Nanobody variants against an archaeal pyrimidinone reductase

The target is 2,5-diamino-6-ribosylamino-4(3H)-pyrimidinone 5'-phosphate reductase from Euryarchaeota.

Target sequence: MLPDVILHTAMSVDGRITNFPADLGLYYGLAAQWNPDAILFGSETVLAAVRENPALEVPPEHEELFTPPPGTKEDPRPLLVIADSRGRVRCWDAIRKWPYMRDVLACCSAATPADYLGYLKERRIGTIVAGDDRIDMRAALEALNRQYGVKVLRVDSGGTLNSVLLHAGVVTEVSVLIHPVIAGGKADPTMSDPLKAGIMDLQVPLLLQSAEVVGDGIVWARYRVQGRKEA

Starting nanobody, numbered sequentially along the chain: QVQLVESGGGSVQAGGSLRLSCAASGVTSRPPLMGWFRQAPGKQREFVAAIYVVGGNTYYADSVKGRFTITRDNAKNTMYLQMDSLKPEDTAVYYCNAFVIRRPLVNDNYWGQGTQVTVSS

The two are predicted to dock like this:
Amino acid sequence: MLPDVILHTAMSVDGRITNFPADLGLYYGLAAQWNPDAILFGSETVLAAVRENPALEVPPEHEELFTPPPGTKEDPRPLLVIADSRGRVRCWDAIRKWPYMRDVLACCSAATPADYLGYLKERRIGTIVAGDDRIDMRAALEALNRQYGVKVLRVDSGGTLNSVLLHAGVVTEVSVLIHPVIAGGKADPTMSDPLKAGIMDLQVPLLLQSAEVVGDGIVWARYRVQGRKEA
Amino acid sequence: QVQLVESGGGSVQAGGSLRLSCAASGVTSRPPLMGWFRQAPGKQREFVAAIYVVGGNTYYADSVKGRFTITRDNAKNTMYLQMDSLKPEDTAVYYCNAFVIRRPLVNDNYWGQGTQVTVSS
């Protein structure tokens, strides 16, 4: 069974997701309404955080043992899921200790290096392997539902992963927080970057569910994705 | 510098109530997420409750759901944990936390000093 998949994005009036001061209190406060079982990140988002704080990758000393995943039965906090087909994320010991996530989980492909999969296994990090050269995101999402009980997943990533998910037809809802600013400067695509994902053409029809003013001049619009493929 | 000060701990008999407070100071912006954690002797620190500052959504560990209530007074910049129908297994040091997110996956994590709650049978 495929979980509900929500893309939730802060953007400028001209569609940029960077180069403006987003209202993160409002962003995360509104995101809480979905009560997600998991939050999905692309590996580049994690690696950007590591570049800002390289201490995240300092390995534990020998007396700091590999910790098994905490018990999940009574813990309402979401899983933190990272899609990493190349096996580049190495900060798992640090991010596993973040207080508002119950545990971390990796999604990989058959092409993910075997030594990286061994590294994850040594740390008892839950891992889903789906697809060949790249992660098969539909299969990974179905496995998240089947193996971890994930019914609602919120995506907190950039335009490449968003485009992959939209192209796969797995997205349920698109939620945008439009800020009263023209960001200008850089020409990067906004919440969807299909060409960076190797997708030549992407058009996804949406049905407006709501639009309201929230905060100081911010418009919150929610769309249902039409024609979501169920399998 | 963000500083969190807990108060309201103490000893109570089973079935009693306590109200914990966490006063935040030194904040330049409101943390999007605040919560309570607890640690009993010989156990790992565990999640108790959380509240989002915007929207006020709350989350509770199943072990305390229906007995504990987390609230926030934005004017006083203070978070509360009302603990009713206390049980001996609620005995622990209770810590408040403020989680400041500056951008996705770039966050600062602030903890209080802890306040002891002891529930006798």
């Amino acid at each position: 069974m495929l979980p509900d998949v929500i893309l939730h994005t802060a953007m400028s009036v001209d569609g940029r997701i960077t180069n403006f001061p987003a209202d993160l209190g409002l962003y995360y406060g509104l995101a809480a309404q979905w009560n997600p079982d998991a939050i999905l990140f692309g590996s580049e988002t994690v690696l950007a955080a590591v570049r800002e704080n390289p201490a995240l990758e300092v390995p534990p000393e020998h007396e700091e043992l590999f910790t098994p995943p905490p018990g999940t039965k009574e813990d309402p906090r979401p899983l933190l899921v990272i899609a990493d087909s190349r096996g580049r994320v190495r900060c798992w010991d640090a991010i596993r200790k973040w207080p508002y996530m119950r545990d971390v989980l990796a999604c990989c492909s058959a092409a993910t290096p075997a030594d990286y999969l061994g590294y994850l296994k040594e740390r008892r990090i839950g891992t889903i392997v789906a697809g060949d050269d790249r992660i098969d995101m539909r299969a990974a999402l179905e496995a998240l539902n089947r193996q971890y009980g994930v019914k609602v997943l919120r995506v907190d990533s950039g335009g490449t992963l968003n485009s992959v998910l939209l192209h796969a037809g797995v997205v349920t809802e698109v939620s945008v927080l439009i800020h009263p600013v023209i960001a200008g400067g850089k020409a990067d695509p906004t919440m969807s970057d299909p060409l960076k994902a190797g997708i030549m053409d992407l058009q996804v029809p949406l049905l407006l569910q709501s639009a309201e003013v929230v905060g100081d001049g911010i418009v919150w619009a929610r769309y249902r994705v039409q024609g979501r493929k169920e399998a | 510098q963000v500083q969190l000060v807990e108060s309201g701990g103490g000893s109570v008999q089973a079935g009693g109530s306590l109200r914990l407070s966490c006063a935040a100071s030194g904040v330049t912006s409101r943390p999007p997420l605040m919560g309570w954690f607890r640690q009993a002797p010989g156990k790992q620190r565990e999640f108790v409750a959380a509240i989002y500052v915007v929207g006020g959504n709350t989350y509770y560990a199943d072990s305390v759901k229906g007995r504990f209530t987390i609230t926030r007074d934005n004017a006083k910049n203070t978070m509360y944990l009302q603990m009713d129908s206390l049980k001996p297994e609620d005995t622990a040091v209770y810590y408040c936390n403020a989680f400041v997110i500056r951008r996705p996956l770039v966050n600062d994590n602030y903890w209080g000093q802890g306040t002891q709650v002891t529930v006798s049978s």

All structures and binding changes described here are computed predictions, not measurements.

The first variant, R103S, leaves predicted affinity essentially unaltered. Arg103, in the binder's CDR3, forms a salt bridge with target Glu52, and serine offers a hydrogen bond instead. A neutral polar partner appears sufficient, perhaps because binder Arg102 also pairs with Glu52. The starting design remains the parent sequence.

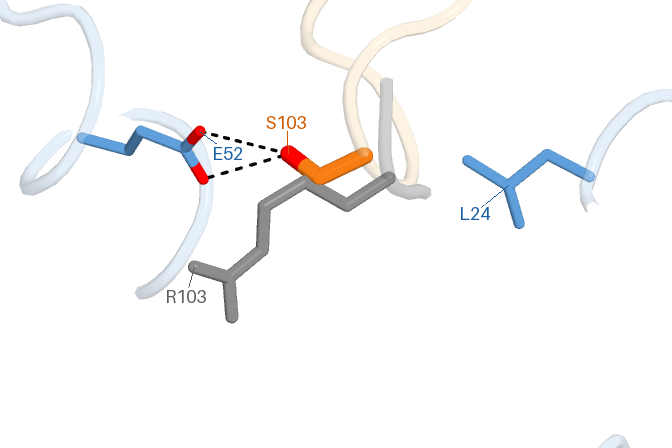
R103S with target Leu24 and Glu52, showing the old side chain in gray, the new one in orange and target residues in blue. Here and below, any dashes link polar atoms that lie close in one sampled model; the discussion ignores those that don't recur across predictions.

Following F99E, predicted binding is enhanced. The CDR3 phenylalanine lies against target Pro99 and Tyr100, whereas glutamate touches only Tyr100. Binder Tyr59 also loses a hydrogen bond to target Asn35. These contacts do not explain the gain, although the aromatic ring is evidently dispensable. F99E enters the parent sequence.

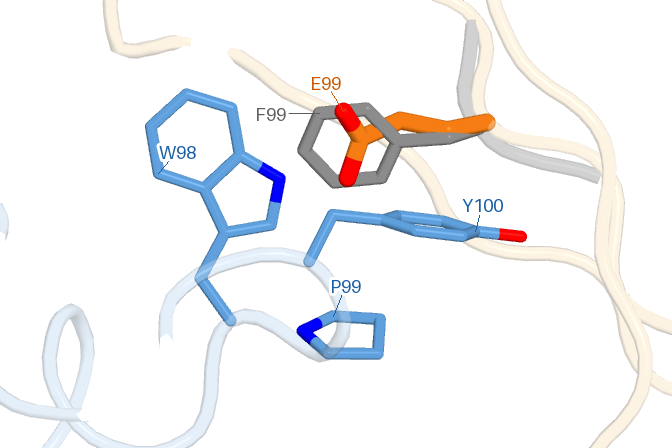
F99E with target Trp98, Pro99 and Tyr100.

With G35F, predicted affinity falls far below that of the parent sequence. Gly35, in CDR1, hydrogen-bonds through its backbone to target Tyr100, and the variant cannot be placed reliably on the target at all. Having no side chain, glycine probably leaves room for the tyrosine that a phenyl ring would fill. Glycine stays.

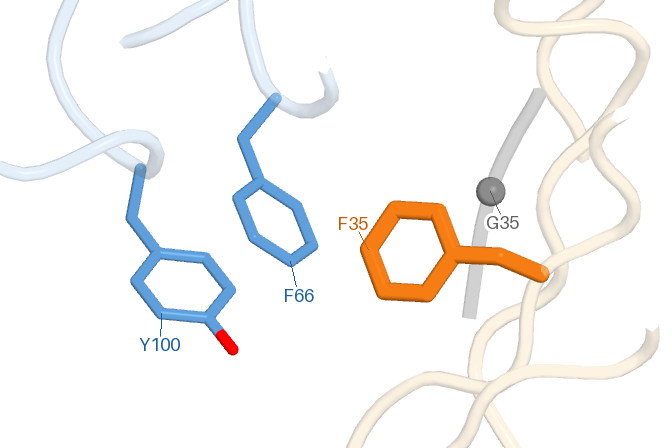
G35F with target Phe66 and Tyr100.

When V106A is applied, binding is expected to remain about the same. The CDR3 valine rests on target Ala49, while alanine only grazes target Glu52. The small hydrophobic contact seems to contribute little, and the change is not kept.

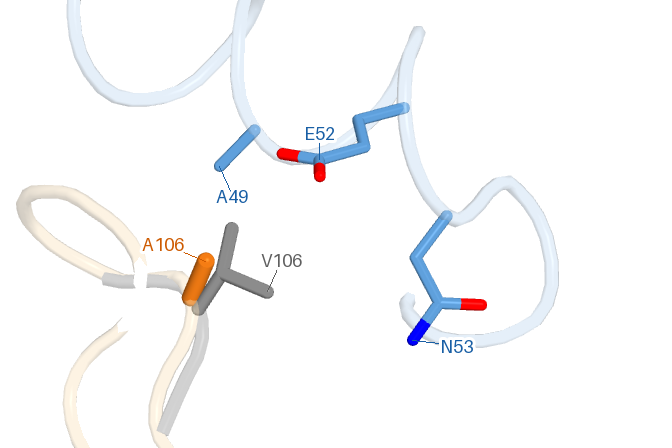
V106A with target Ala49, Glu52 and Asn53.

Predicted affinity for Y52H is severely compromised. The binder's CDR2 tyrosine covers Tyr28, Gly29 and Ala32 on a target helix. Histidine keeps the last two contacts but loses Tyr28, suggesting that this largely nonpolar surface needs the larger, less polar ring. Tyrosine is retained.

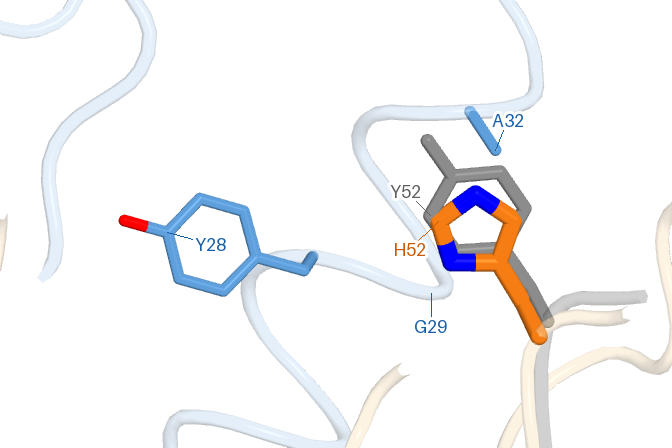
Y52H with target Tyr28, Gly29 and Ala32.

After N107F, predicted binding is sharply reduced. Asn107, in CDR3, only brushes target Trp98, and phenylalanine packs against it. The added contact does not account for the loss, though the bulky ring may be hard to accommodate within the loop. The variant is set aside.

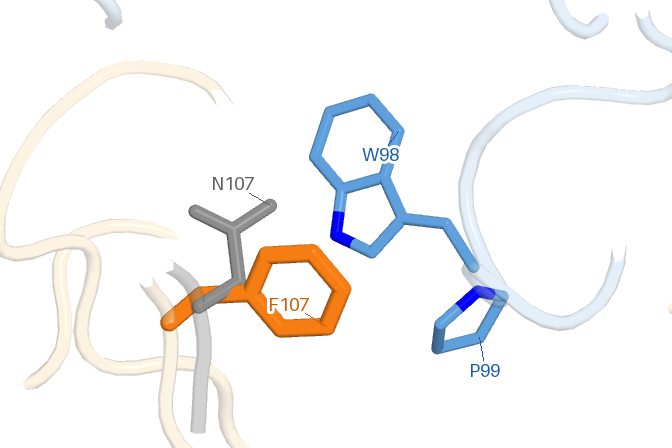
N107F with target Trp98 and Pro99.

N109D lowers predicted affinity relative to the parent sequence. Both asparagine and aspartate at this CDR3 position lie against target Pro99. Since their shapes are nearly identical, the likely cost is a negative charge beside a nonpolar ring that cannot compensate for lost hydration. Asparagine stays.

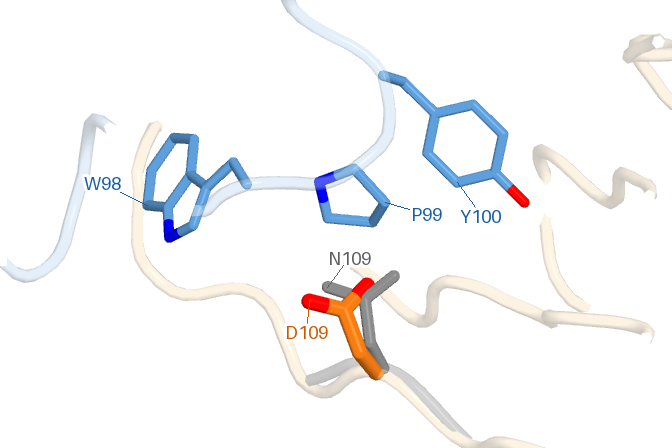
N109D with target Trp98, Pro99 and Tyr100.

With P32V, binding is expected to strengthen. The CDR1 proline makes only glancing contact with target Leu24 and Gly25, but valine sets its branched hydrocarbon against target Tyr28. Nearby, binder Arg30 gains a salt bridge with target Asp23. Better packing and release from proline's backbone constraint may both contribute. P32V joins F99E in the parent sequence.

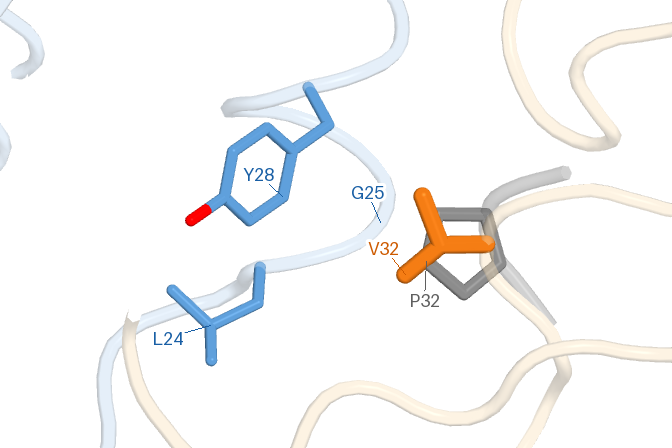
P32V with target Leu24, Gly25 and Tyr28.

Predicted affinity for N109Q is about level with the parent sequence. Glutamine preserves the contact with target Pro99, and its tolerance supports the idea that aspartate's charge is the problem here. The bridge from binder Arg30 to target Asp23 disappears without evident cost, so it is probably not the main benefit of P32V. The change is not adopted.

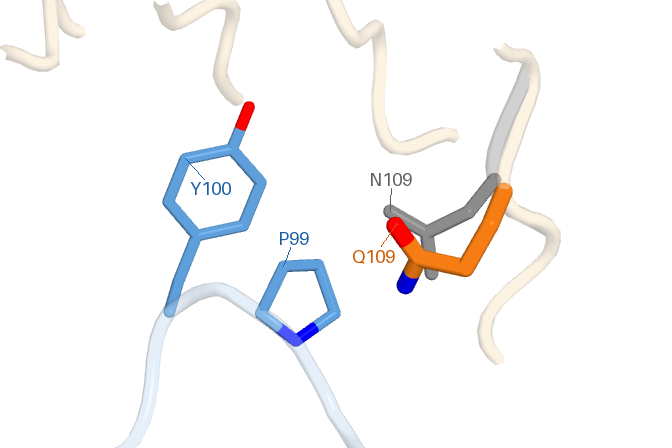
N109Q with target Pro99 and Tyr100.

Following N57D, predicted binding drops steeply. The CDR2 asparagine sits against target Ala32, whereas aspartate finds no stable partner and the nanobody shifts on the target. Binder Arg30 picks up contacts with target Asp23, Gly25 and Leu26, but binder Val32 leaves target Tyr28, and binder Leu33 and Gly35 lose their hold on target Tyr100. A charge facing the small nonpolar alanine plausibly unsettles the whole arrangement. Asparagine is retained.

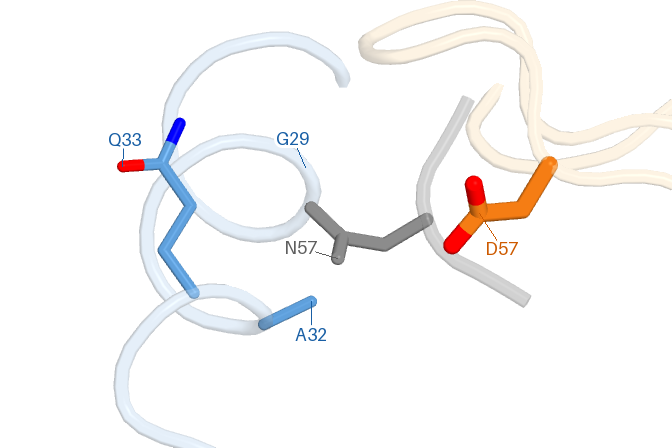
N57D with target Gly29, Ala32 and Gln33.

L105S roughly retains the predicted affinity of the parent sequence. The CDR3 leucine occupies a pocket lined by target Phe41, Thr45, Val46 and Trp98. Serine touches only Phe41 and Thr45, but adds a hydrogen bond to the Thr45 backbone, which may offset the lost hydrophobic surface. Leucine stays.

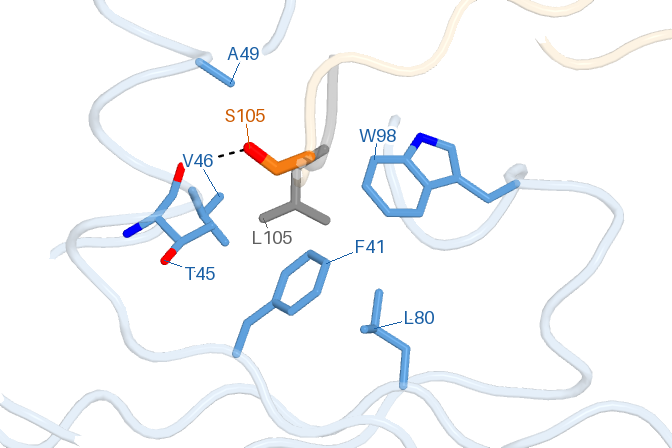
L105S with target Phe41, Thr45, Val46 and Trp98.

When L105V is applied, binding is expected to hold steady. Valine keeps all of leucine's partners and also touches target Ala49. The pocket appears to accept either aliphatic shape without preference, so the parent sequence stands.

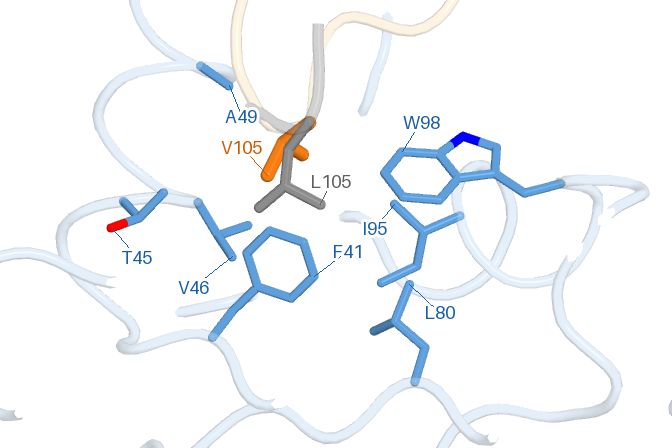
L105V with target Phe41, Thr45, Val46, Ala49 and Trp98.

For L105P, predicted affinity is greatly compromised. Of the pocket residues, proline reaches only target Trp98. Binder Pro104 now touches target Tyr28, while binder Arg102 loses its bridge to target Glu52 and binder Tyr59 parts from target Pro76 and Arg77. Because the small serine is tolerated, size is an unlikely cause; two consecutive prolines more probably force an unsuitable bend in CDR3. The change is discarded.

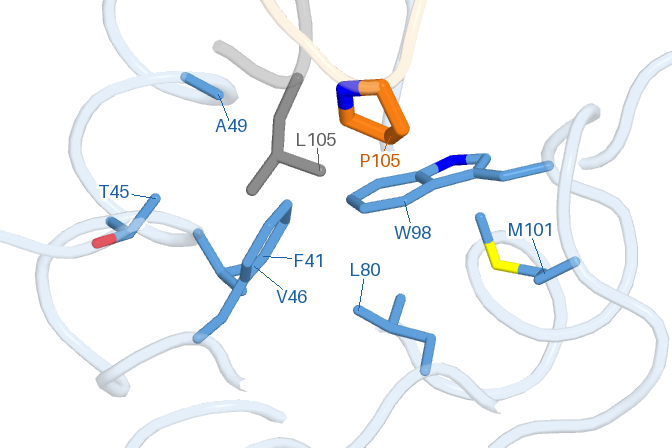
L105P with target Phe41, Thr45, Val46 and Trp98.

After N107P, predicted binding is essentially unaltered. In the current parent sequence Asn107 rests against target Trp98, and proline does the same. Binder Asp62 comes near the like-charged target Glu74, with no apparent net penalty. Position 107 thus seems to accept a compact, rigid residue more readily than a large aromatic one. The change is not carried forward.

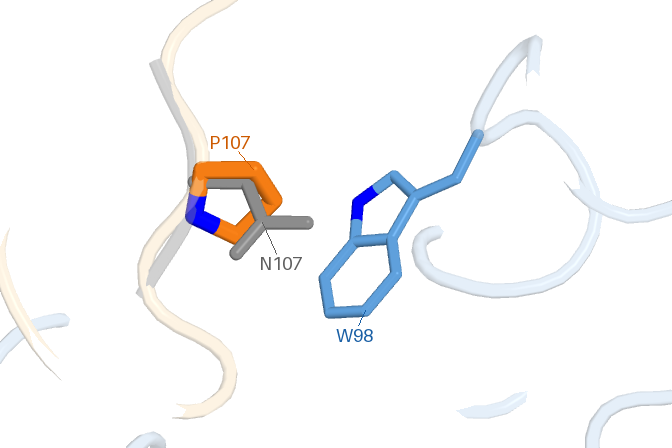
N107P with target Trp98.

With V106L, predicted affinity stays close to that of the parent sequence. Valine here touches target Ala49 and Glu52, and leucine meets the same pair. Together with the alanine variant, this suggests a position fairly indifferent to aliphatic size. Valine remains.

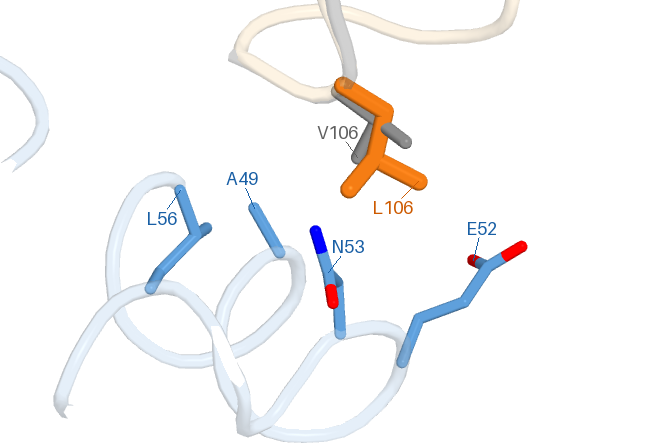
V106L with target Ala49, Glu52, Asn53 and Leu56.

Under L105R, binding is expected to be much the same. Arginine gives up leucine's contacts with target Thr45 and Val46 but keeps Phe41 and Trp98. It also packs against and hydrogen-bonds to target Tyr28, and forms a salt bridge with target Asp156. Among several surrounding rearrangements, binder Arg102 loses its bridge to target Glu52. Gains and losses appear to cancel, and leucine is kept.

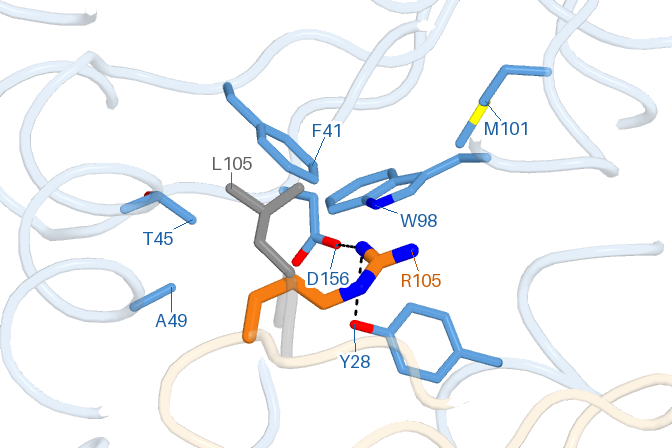
L105R with target Tyr28, Phe41, Trp98 and Asp156.

Predicted affinity for R103S, now in the parent sequence carrying F99E/P32V, is about unaltered. Packing and a salt bridge with target Glu52 give way to a hydrogen bond. As before, the charge seems unnecessary, and the change is not taken up.

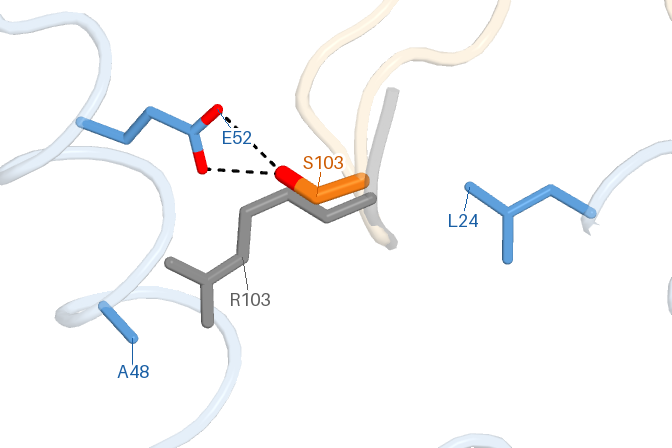
R103S with target Leu24, Ala48 and Glu52.

The best design overall is F99E/P32V, with a confidently modelled interface and predicted binding far better than that of the starting nanobody.

Final sequence: QVQLVESGGGSVQAGGSLRLSCAASGVTSRPVLMGWFRQAPGKQREFVAAIYVVGGNTYYADSVKGRFTITRDNAKNTMYLQMDSLKPEDTAVYYCNAEVIRRPLVNDNYWGQGTQVTVSS

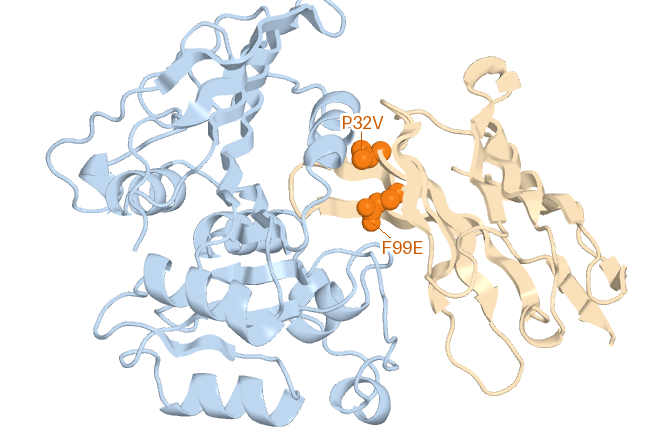
The final complex, with the target in pale blue, the binder in pale orange and side chains that differ from the start as orange spheres.

The predictions favor a binder that encloses target Tyr100 and covers the helix bearing Tyr28 and Ala32. Around Tyr100, they favor the space and backbone hydrogen bond of binder Gly35, with glutamate preferred to phenylalanine at position 99 for reasons the contacts leave open. Binder Leu33, Phe37, Ala50 and Asn97 complete this enclosure, though none is varied. Along the helix, the binder does best with valine at 32, tyrosine at 52 and neutral asparagine at 57.

The rest of CDR3 is more permissive. Binder position 105 accepts leucine, valine, serine or arginine, all of which keep contact with target Phe41. Position 103 takes either of the polar partners tried for target Glu52, 106 takes small or larger aliphatic residues, 107 a compact side chain, and 109 a neutral amide. The predictions disfavor aromatic bulk at 35 and 107, histidine at 52, aspartate at 57 and 109, and proline at 105.